Client: The target is a methyltransferase domain-containing protein from Salibacterium.
Target sequence: MEDNIFDEMAERFDTPEQIELSEIIGEEIKKKLPDAGSKDVLEYGASTGLVGLQLTGKVRSVQLVDSSEPMLHMAREKISRRSLSNVRVQHADFTKETPELEADVIVMSLVLHHIHDAADLLRQLFRVLRQGGRLLIVDFDKDETMDQHDHIHKTLSHDELTALLTEAGFSSTNIRTFHHGKGLFNEQDASLFLADSVKE
The binder is a nanobody, numbered sequentially along the chain shown.
Starting sequence: QVQLQESGGGLVQPGGSLRLSCAASGSDQTLDLMGWYRQDPGKGRELVALITSSGKSQYAGSVKGRFTISRDNAKNTVYLEMSSLKPEDTAVYYCNAVMIVNFFSIEAFWGQGTQVTVSS

A model of the two together, with the target as the first chain:
């Protein structure tokens, strides 16, 4: 008789608060994907797939990428239980090695503030993106009090991120704060932006 | 930061047994998920077994009935009891731990690996 860890891990990792937030993020991302039925989307840092799996009904394919095999194990269980046919999972850490992948759209949600060398990661994402493709980033607006937290490397201002994206080769960057949440980060209020950039 | 130290690997004959241990240090927090993966040269890491802090476990089909995972939360230590070992169990075995840091932050840690060789 085998234990099934999926339900316990789902309770720990996919809290009601995270599910609600992922729906807010997913809806904002979907606004950027009108008529995307022919697009291949890659989510970098997908974790258990709370955001990326919302896109499966709007796009041709979804590639979930994460550096944590246990999180991808949970994502695979969700894919299997829902019988999703246009979703694939890839273990990778683009700060170490970027596999041969390509996508029309890359989504990265609540990842960038963890990244020590954001410039290098953005260059790797640029290489993976097809010509004419778009990078959609959701992350915390700059807040230096959050930067003091052990698990935040750095929150970025819109100007700082635009500069990094331009240096990596992206163009036509638009960044907009779309959500202000009470107690959103470690009981602290926080805001989220969406950045939309193009690989010409 | 959390550091994982494996022990207990070695050379064993087919049908033999080994016990792997992995101790986590550098955190007062109970680790939410611990487990074992294994890797042949030139291949990706393969799940062997997982165990939650409440003691629920899951196994790869290839090891069910032969391997048992357990943990001691007070010591932040995970064990893998391997029996009826086969040559195809030969691999580097890696300890893994996952910690939920806060609402948005989940960290995973890996050990350096311990070699298990099953050969007559």
């Amino acid at each position: 008789m085998e234990d099934n860890i999926f339900d316990e891990m789902a309770e720990r990792f996919d809290t009601p608060e995270q599910i609600e937030l992922s729906e807010i993020i997913g809806e904002e991302i979907k606004k950027k994907l009108p008529d995307a039925g022919s697009k291949d989307v890659l989510e970098y840092g997908a974790s258990t797939g709370l955001v990326g799996l919302q896109l499966t009904g709007k796009v041709r394919s979804v590639q979930l990428v994460d550096s944590s095999e246990p999180m991808l194990h949970m994502a695979r269980e969700k894919i299997s239980r829902r019988s999703l046919s246009n979703v694939r999972v890839q273990h990778a850490d683009f700060t170490k090695e970027t596999p041969e992948l390509e996508a029309d759209v890359i989504v990265m949600s609540l990842v960038l503030h963890h990244i020590h060398d954001a410039a290098d990661l953005l260059r790797q994402l640029f290489r993976v993106l097809r010509q004419g493709g778009r990078l959609l980033i959701v992350d915390f607006d700059k807040d230096e009090t959050m930067d003091q937290h052990d698990h935040i490397h750095k929150t970025l201002s819109h100007d700082e991120l635009t500069a990094l994206l331009t240096e990596a080769g992206f163009s036509s960057t638009n960044i907009r704060t779309f959500h202000h949440g009470k107690g959103l980060f470690n009981e602290q209020d926080a805001s989220l932006f969406l950045a939309d950039s193009v690989k010409e | 930061q959390v550091q994982l130290q494996e022990s207990g690997g070695g050379l064993v004959q087919p049908g033999g047994s080994l016990r792997l241990s992995c101790a986590a240090s550098g955190s007062d927090q109970t680790l939410d998920l611990m487990g074992w993966y294994r890797q042949d040269p030139g291949k990706g890491r393969e799940l062997v077994a997982l165990i939650t802090s409440s003691g629920k476990s899951q196994y790869a089909g290839s090891v069910k009935g032969r391997f048992t995972i357990s943990r001691d939360n007070a010591k932040n230590t995970v064990y893998l009891e391997m029996s009826s070992l086969k040559p195809e169990d030969t691999a580097v075995y890696y300890c893994n731990a996952v910690m939920i840091v806060n609402f948005f932050s989940i960290e995973a840690f890996w050990g350096q690996g311990t070699q298990v060789t099953v050969s007559s």
Every structure and binding effect here is a computed estimate, and only experiments could confirm it. The first mutant carries N102E, in CDR3. How does it compare with the parent?

Consultant: N102E is level with the parent by the score, so the starting design remains the parent. Asn102 makes only light contact with the target's Phe185 and Asn186. Glu102 is modelled just as lightly against His149, His151 and Asn186. Its neighbour Phe103 shifts, losing its contacts with the target's Glu17 and Gln18, including a backbone hydrogen bond to Gln18, and meeting Met146, His149 and Ile152 instead. Perhaps these gains and losses offset each other.

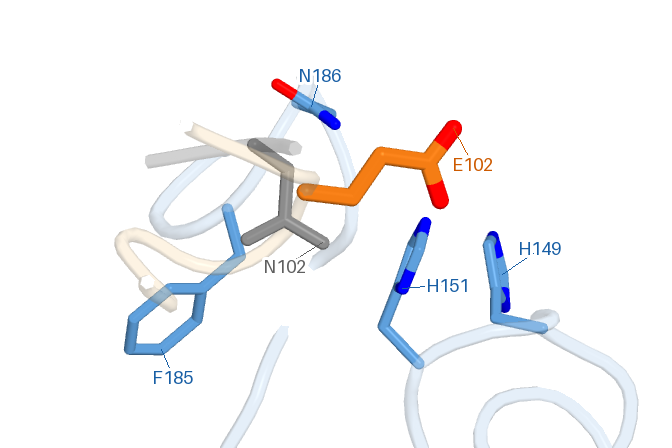
N102E beside target residues His149, His151, Phe185 and Asn186, with the old side chain in gray, the new one in orange and the target in blue. These views use one predicted model apiece and draw its polar contacts as dashes; the text goes by what most predictions agree on, which may be fewer bonds.

Client: Next is D32N, in CDR1. What does losing the charge do?

Consultant: The D32N mutant is inferior by the score, and the parent stays. Asp32 forms a salt bridge with the target's Arg12. Asn is similar in size but neutral, so it cannot keep that salt bridge, which probably explains the drop. The model gives no reliable placement for Asn32, so its new contacts are unknown.

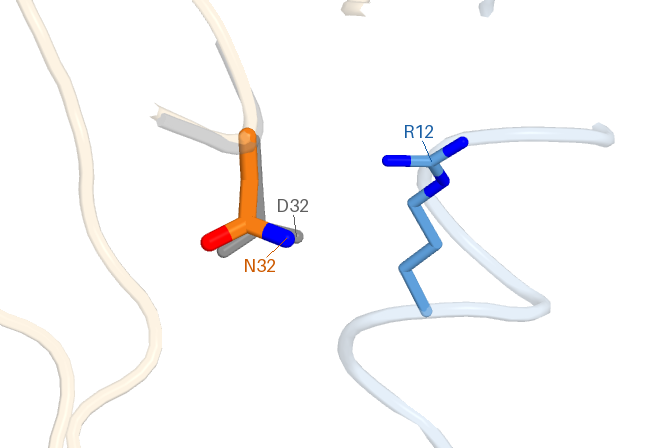
D32N and target residue Arg12.

Client: Also in CDR1, what about L33F, one hydrophobic residue for another?

Consultant: Predicted affinity is lower with L33F, and the parent is kept. Leu33 rests against the target's Met9. Phe is also hydrophobic, but bulkier and flat, and may not fit the space Leu fills. That is only an inference, since Phe33 cannot be placed with confidence.

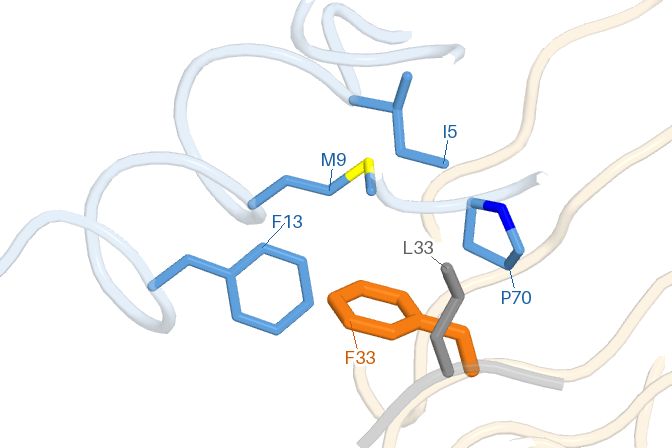
L33F and target residues Ile5, Met9, Phe13 and Pro70.

Client: In CDR3, F104E puts an acid where there is an aromatic ring. Does the target accept it?

Consultant: Not according to the prediction: this mutant is inferior, so the parent is unchanged. Phe104 sits among the target's Leu21, Phe140, Leu184 and Phe185, a strongly hydrophobic group. A negative charge is likely to be poorly suited to those surroundings. The position of Glu104 itself is uncertain in the model.

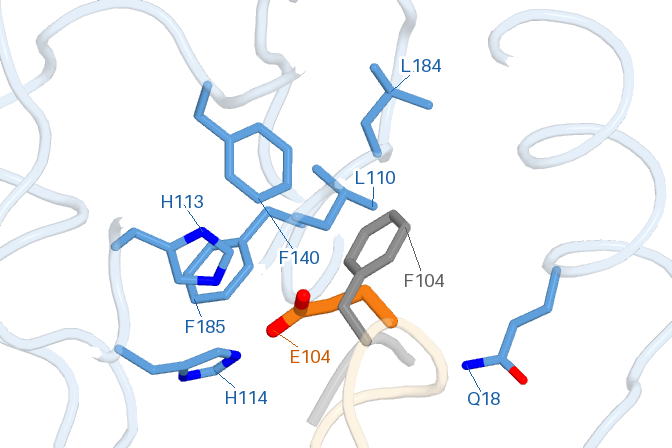
F104E and target residues Gln18, Leu110, His113, His114, Phe140, Leu184 and Phe185.

Client: K56Y, in CDR2, exchanges a long basic chain for an aromatic one. Better or worse?

Consultant: Worse: K56Y has lower predicted affinity than the parent, which is retained. Lys56 makes only slight contact with the target's Asn4, Ile5 and Glu8. Even so, its positive charge lies near the acidic Glu8, and Tyr gives that charge up, a plausible reason for the loss. Where Tyr56 ends up is not resolved.

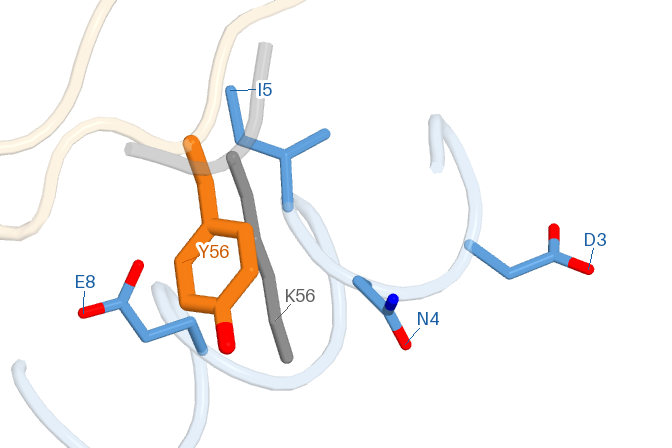
K56Y and target residues Asp3, Asn4, Ile5 and Glu8.

Client: F103Y, in CDR3, adds just one hydroxyl group. How much does that matter?

Consultant: A great deal, by the score: the F103Y mutant is far inferior, and the parent carries on. Phe103 lies against the target's Glu17 and Gln18, and its backbone hydrogen-bonds to Gln18. The extra polar group may be unwelcome here, but with no dependable pose for Tyr103, the contacts do not account for so large a fall.

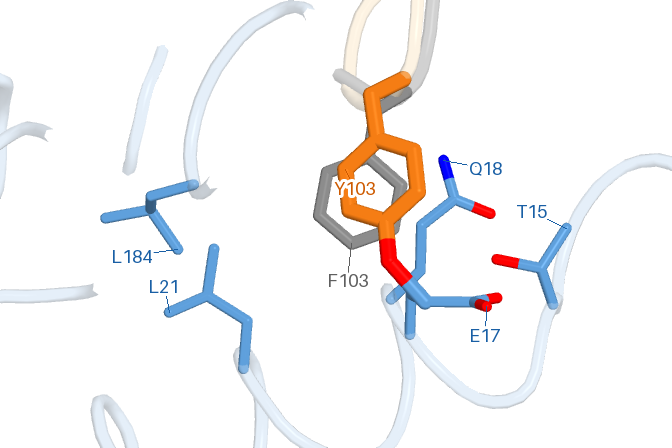
F103Y and target residues Thr15, Glu17, Gln18, Leu21 and Leu184.

Client: I106L, also in CDR3, keeps the same atoms and only moves the branch. Is it neutral?

Consultant: No, predicted affinity is much lower for I106L, so the parent stands. Ile106 contacts the target's Phe13 and Met71. Leu is equally hydrophobic, so the likeliest difference is shape. The modelled position of Leu106 is too uncertain to show what goes wrong.

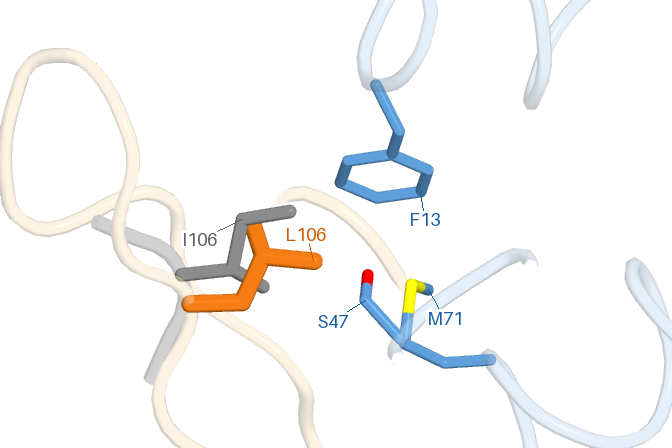
I106L and target residues Phe13, Ser47 and Met71.

Client: Near the end of CDR3, A108D replaces a small nonpolar residue with an acid. What happens?

Consultant: A108D is superior by the score and becomes the new parent. Ala108 only grazes the target's Ser68, whereas Asp108 makes fuller contact with it. A longer, polar side chain probably suits a polar serine better than a methyl group does. The binder's Leu50 also gains a contact with the target's His73.

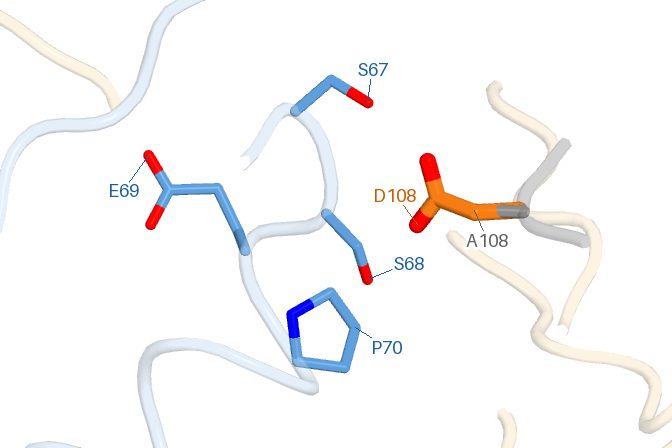
A108D and target residues Ser67, Ser68, Glu69 and Pro70.

Client: With Asp108 in place, T52N is tried in CDR2. Does a larger polar side chain help?

Consultant: This replacement lowers predicted affinity, and the A108D design remains the parent. Thr52 touches the target's Ile5 and Glu8 and hydrogen-bonds to Glu8. Asn52 keeps the hydrogen bond and the Ile5 contact but has less packing against Glu8. Elsewhere, the binder's Leu33 loses Pro70 and its Ser53 loses a hydrogen bond to Arg12. Asn's greater polarity may suit the spot beside Ile5 less well.

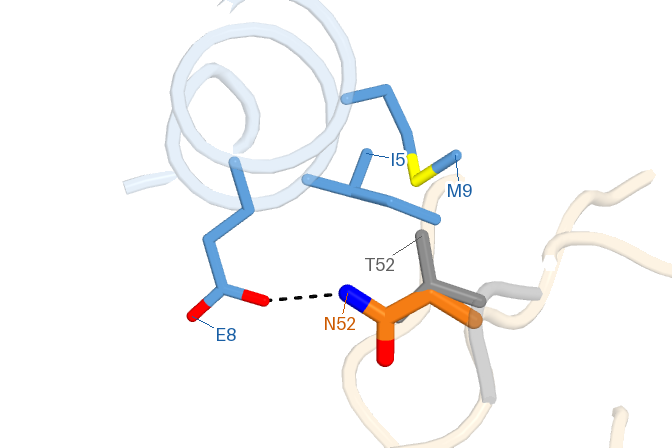
T52N and target residues Ile5, Glu8 and Met9.

Client: L50N, in CDR2 as well, swaps a hydrophobic side chain for a polar one. And here?

Consultant: L50N is inferior to the parent, which does not change. Leu50 lies against the target's His73. Asn50 loses that contact and has only a faint one with Ile5, while the binder's Leu33 comes away from Pro70. The likely cost is the loss of hydrophobic contact.

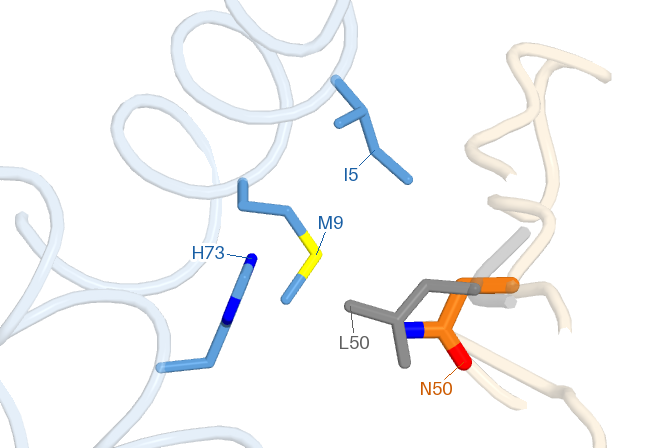
L50N and target residues Ile5, Met9 and His73.

Client: Position 104 again, this time F104V, which stays hydrophobic but is smaller. Is that enough?

Consultant: It seems not, as the mutant's predicted affinity is lower and the parent is kept. Phe104 reaches the target's Leu21, Phe140, Leu184 and Phe185; Val104 touches only Leu110. Val is probably too small to fill the space, so avoiding charge is not sufficient at this position.

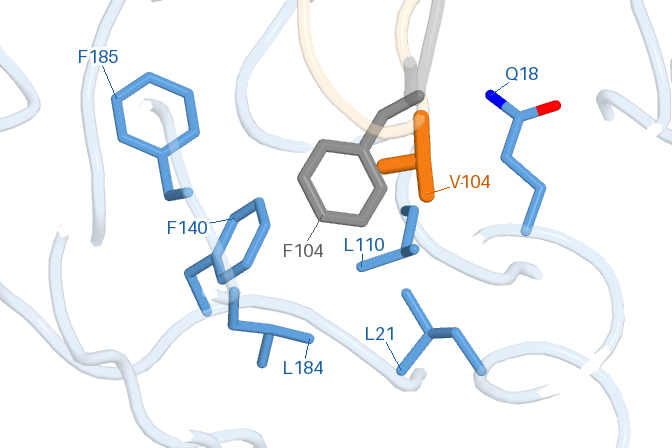
F104V and target residues Gln18, Leu21, Leu110, Phe140, Leu184 and Phe185.

Client: V101L, in CDR3, goes the other way and adds bulk. Does it gain anything?

Consultant: Nothing clear: V101L and the parent are about equal by the score, and the parent is not replaced. Val101 and Leu101 both contact the target's His151, as one might expect of two similar hydrophobic side chains. Nearby, Phe103 loses its backbone hydrogen bond to Gln18 and Phe104 loses Phe185, yet the ranking hardly moves, which the contacts leave unexplained.

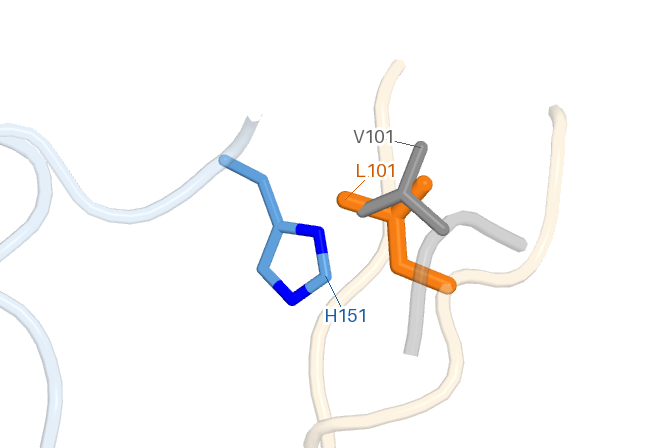
V101L and target residue His151.

Client: In CDR2, S54I trades a small hydroxyl side chain for a hydrophobic one. Which does the target prefer?

Consultant: The prediction favors serine; S54I is inferior and the parent holds. Ser54 hydrogen-bonds to the target's Glu8. Ile54 still lies against Glu8 but cannot form that bond with its side chain, which is the probable reason for the drop. Leu50 also loses its contact with His73.

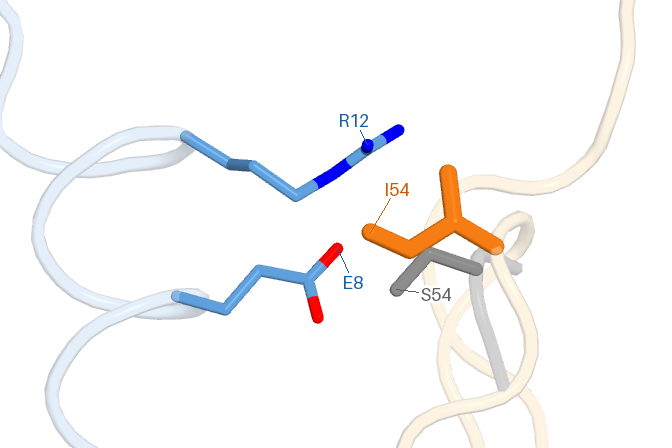
S54I and target residues Glu8 and Arg12.

Client: N102E comes round again, now on the parent that carries Asp108. Same result?

Consultant: No, this time N102E is superior by the score, and the design with both Asp108 and Glu102 becomes the parent. Asn102 has slight contact with the target's His151 and Phe185. Glu102 hydrogen-bonds to His149 and also contacts Asn186, a reasonable match between an acid and a histidine. Phe103 again moves towards Met146, His149 and Ile152, giving up Glu17 and its backbone bond to Gln18. That shift occurs in both backgrounds, so it does not explain the different outcomes. The firmer His149 contact might, though why it appears only now is unclear.

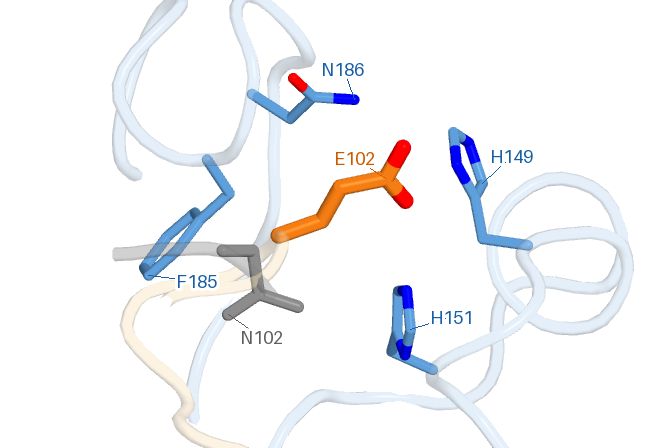
N102E, on the parent with Asp108, and target residues His149, His151, Phe185 and Asn186.

Client: Back to position 52 with T52L, which drops the hydroxyl for a larger hydrophobic chain. What does the model say?

Consultant: Predicted affinity is higher, and T52L joins the parent. Thr52 touches Ile5 and Glu8 and hydrogen-bonds to Glu8. Leu52 loses that bond but spreads over Ile5, Glu8, Met9 and Arg12. Broader hydrophobic contact appears to outweigh one hydrogen bond, which also fits the poorer result with Asn. The binder's Leu33 loses its contact with Met9, perhaps because Leu52 now covers it.

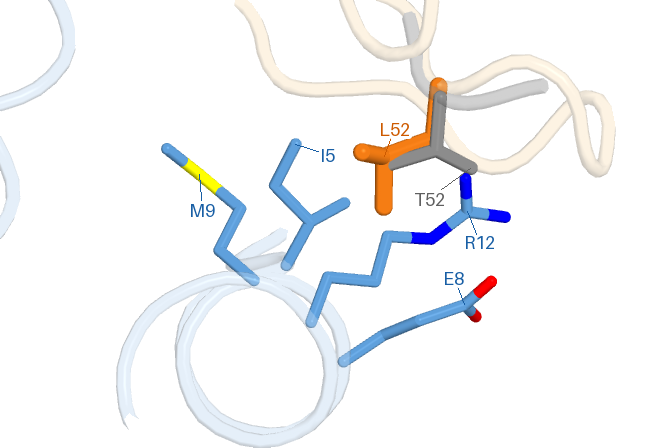
T52L and target residues Ile5, Glu8, Met9 and Arg12.

Client: L50G removes the side chain at position 50 altogether. Can the new parent tolerate that?

Consultant: L50G is inferior by the score, so the parent is unaltered. Leu50 has light contact with the target's Ile5, Met9 and His73; Gly50 keeps only a trace of Ile5. Asp32 and Leu33 pick up Met9, and Leu33 also reaches Phe6, but Leu33 loses Pro70, Leu52 loses Arg12 and Ser54 loses its hydrogen bond to Glu8. As with Asn, the missing hydrophobic side chain is a likely cause.

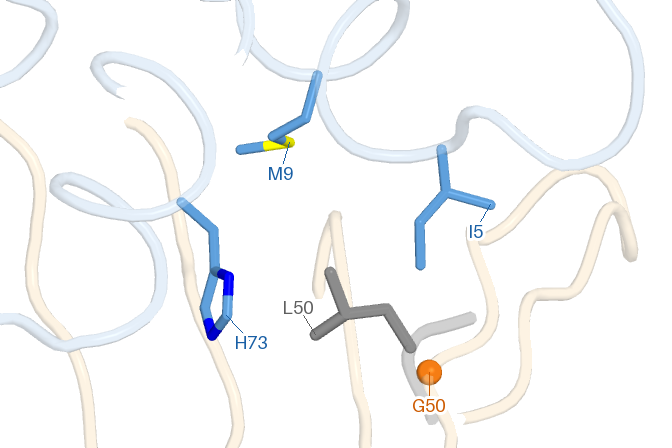
L50G and target residues Ile5, Met9 and His73.

Client: And S54P, which puts a rigid residue at position 54?

Consultant: The mutant has lower predicted affinity, and the parent remains. Ser54's hydrogen bond to Glu8 disappears, and Pro54 has only a weak contact with Arg12. Ser53 also loses its hydrogen bond to Arg12, and Lys56 its contact with Ile5, while Phe104 gains Phe185. Ile and Pro both lack the hydroxyl, and both do worse than Ser.

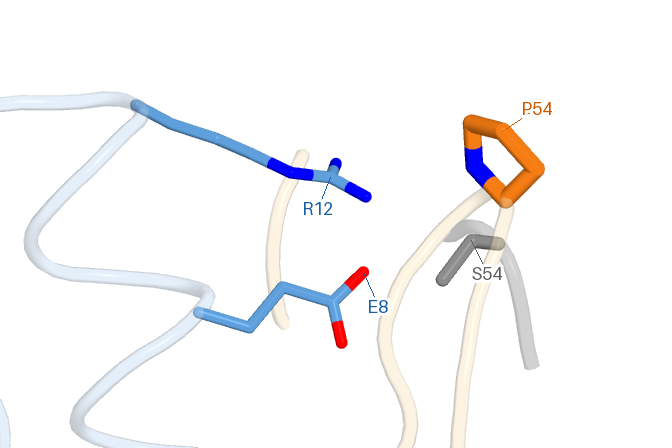
S54P and target residues Glu8 and Arg12.

Client: Which design is best overall, then?

Consultant: The one combining A108D, N102E and T52L. It is far superior to the starting design by the score, though its modelled interface is only moderately confident.
Final sequence: QVQLQESGGGLVQPGGSLRLSCAASGSDQTLDLMGWYRQDPGKGRELVALILSSGKSQYAGSVKGRFTISRDNAKNTVYLEMSSLKPEDTAVYYCNAVMIVEFFSIEDFWGQGTQVTVSS

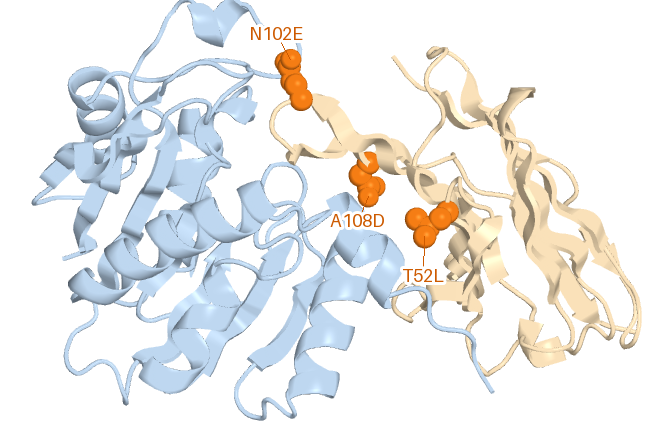
The whole final complex, with the target in pale blue, the binder in pale orange and the side chains that differ from the start as orange spheres.

Client: What does this target want from a binder?

Consultant: The predictions favor a mostly hydrophobic surface edged with well-placed polar and charged groups. In CDR2, position 52 favors a broad hydrophobic side chain over Ile5, Glu8, Met9 and Arg12: Leu beats Thr, and Asn falls below it. Position 50 also favors Leu, since Asn and Gly both lose. Position 54 favors Ser, whose hydrogen bond to Glu8 neither Ile nor Pro replaces. Lys56 is better kept than changed to Tyr, and in the final model it forms a salt bridge with Glu8.

In CDR1, Asp32 should keep its charge opposite Arg12, and Leu33 is preferred to Phe.

In CDR3, position 104 favors a large aromatic, as both Glu and Val lose. Phe103 and Ile106 look least forgiving, though each was tested with only one replacement, Tyr and Leu respectively. Position 101 accepts Val or Leu beside His151. Asp108 suits Ser68. Glu102 suits His149, but its benefit appears only with Asp108 present, so it is best treated as dependent on context.

What to avoid, then, is charge or lost bulk at position 104, polar or missing side chains at position 50, and loss of the groups that pair with Arg12 and Glu8.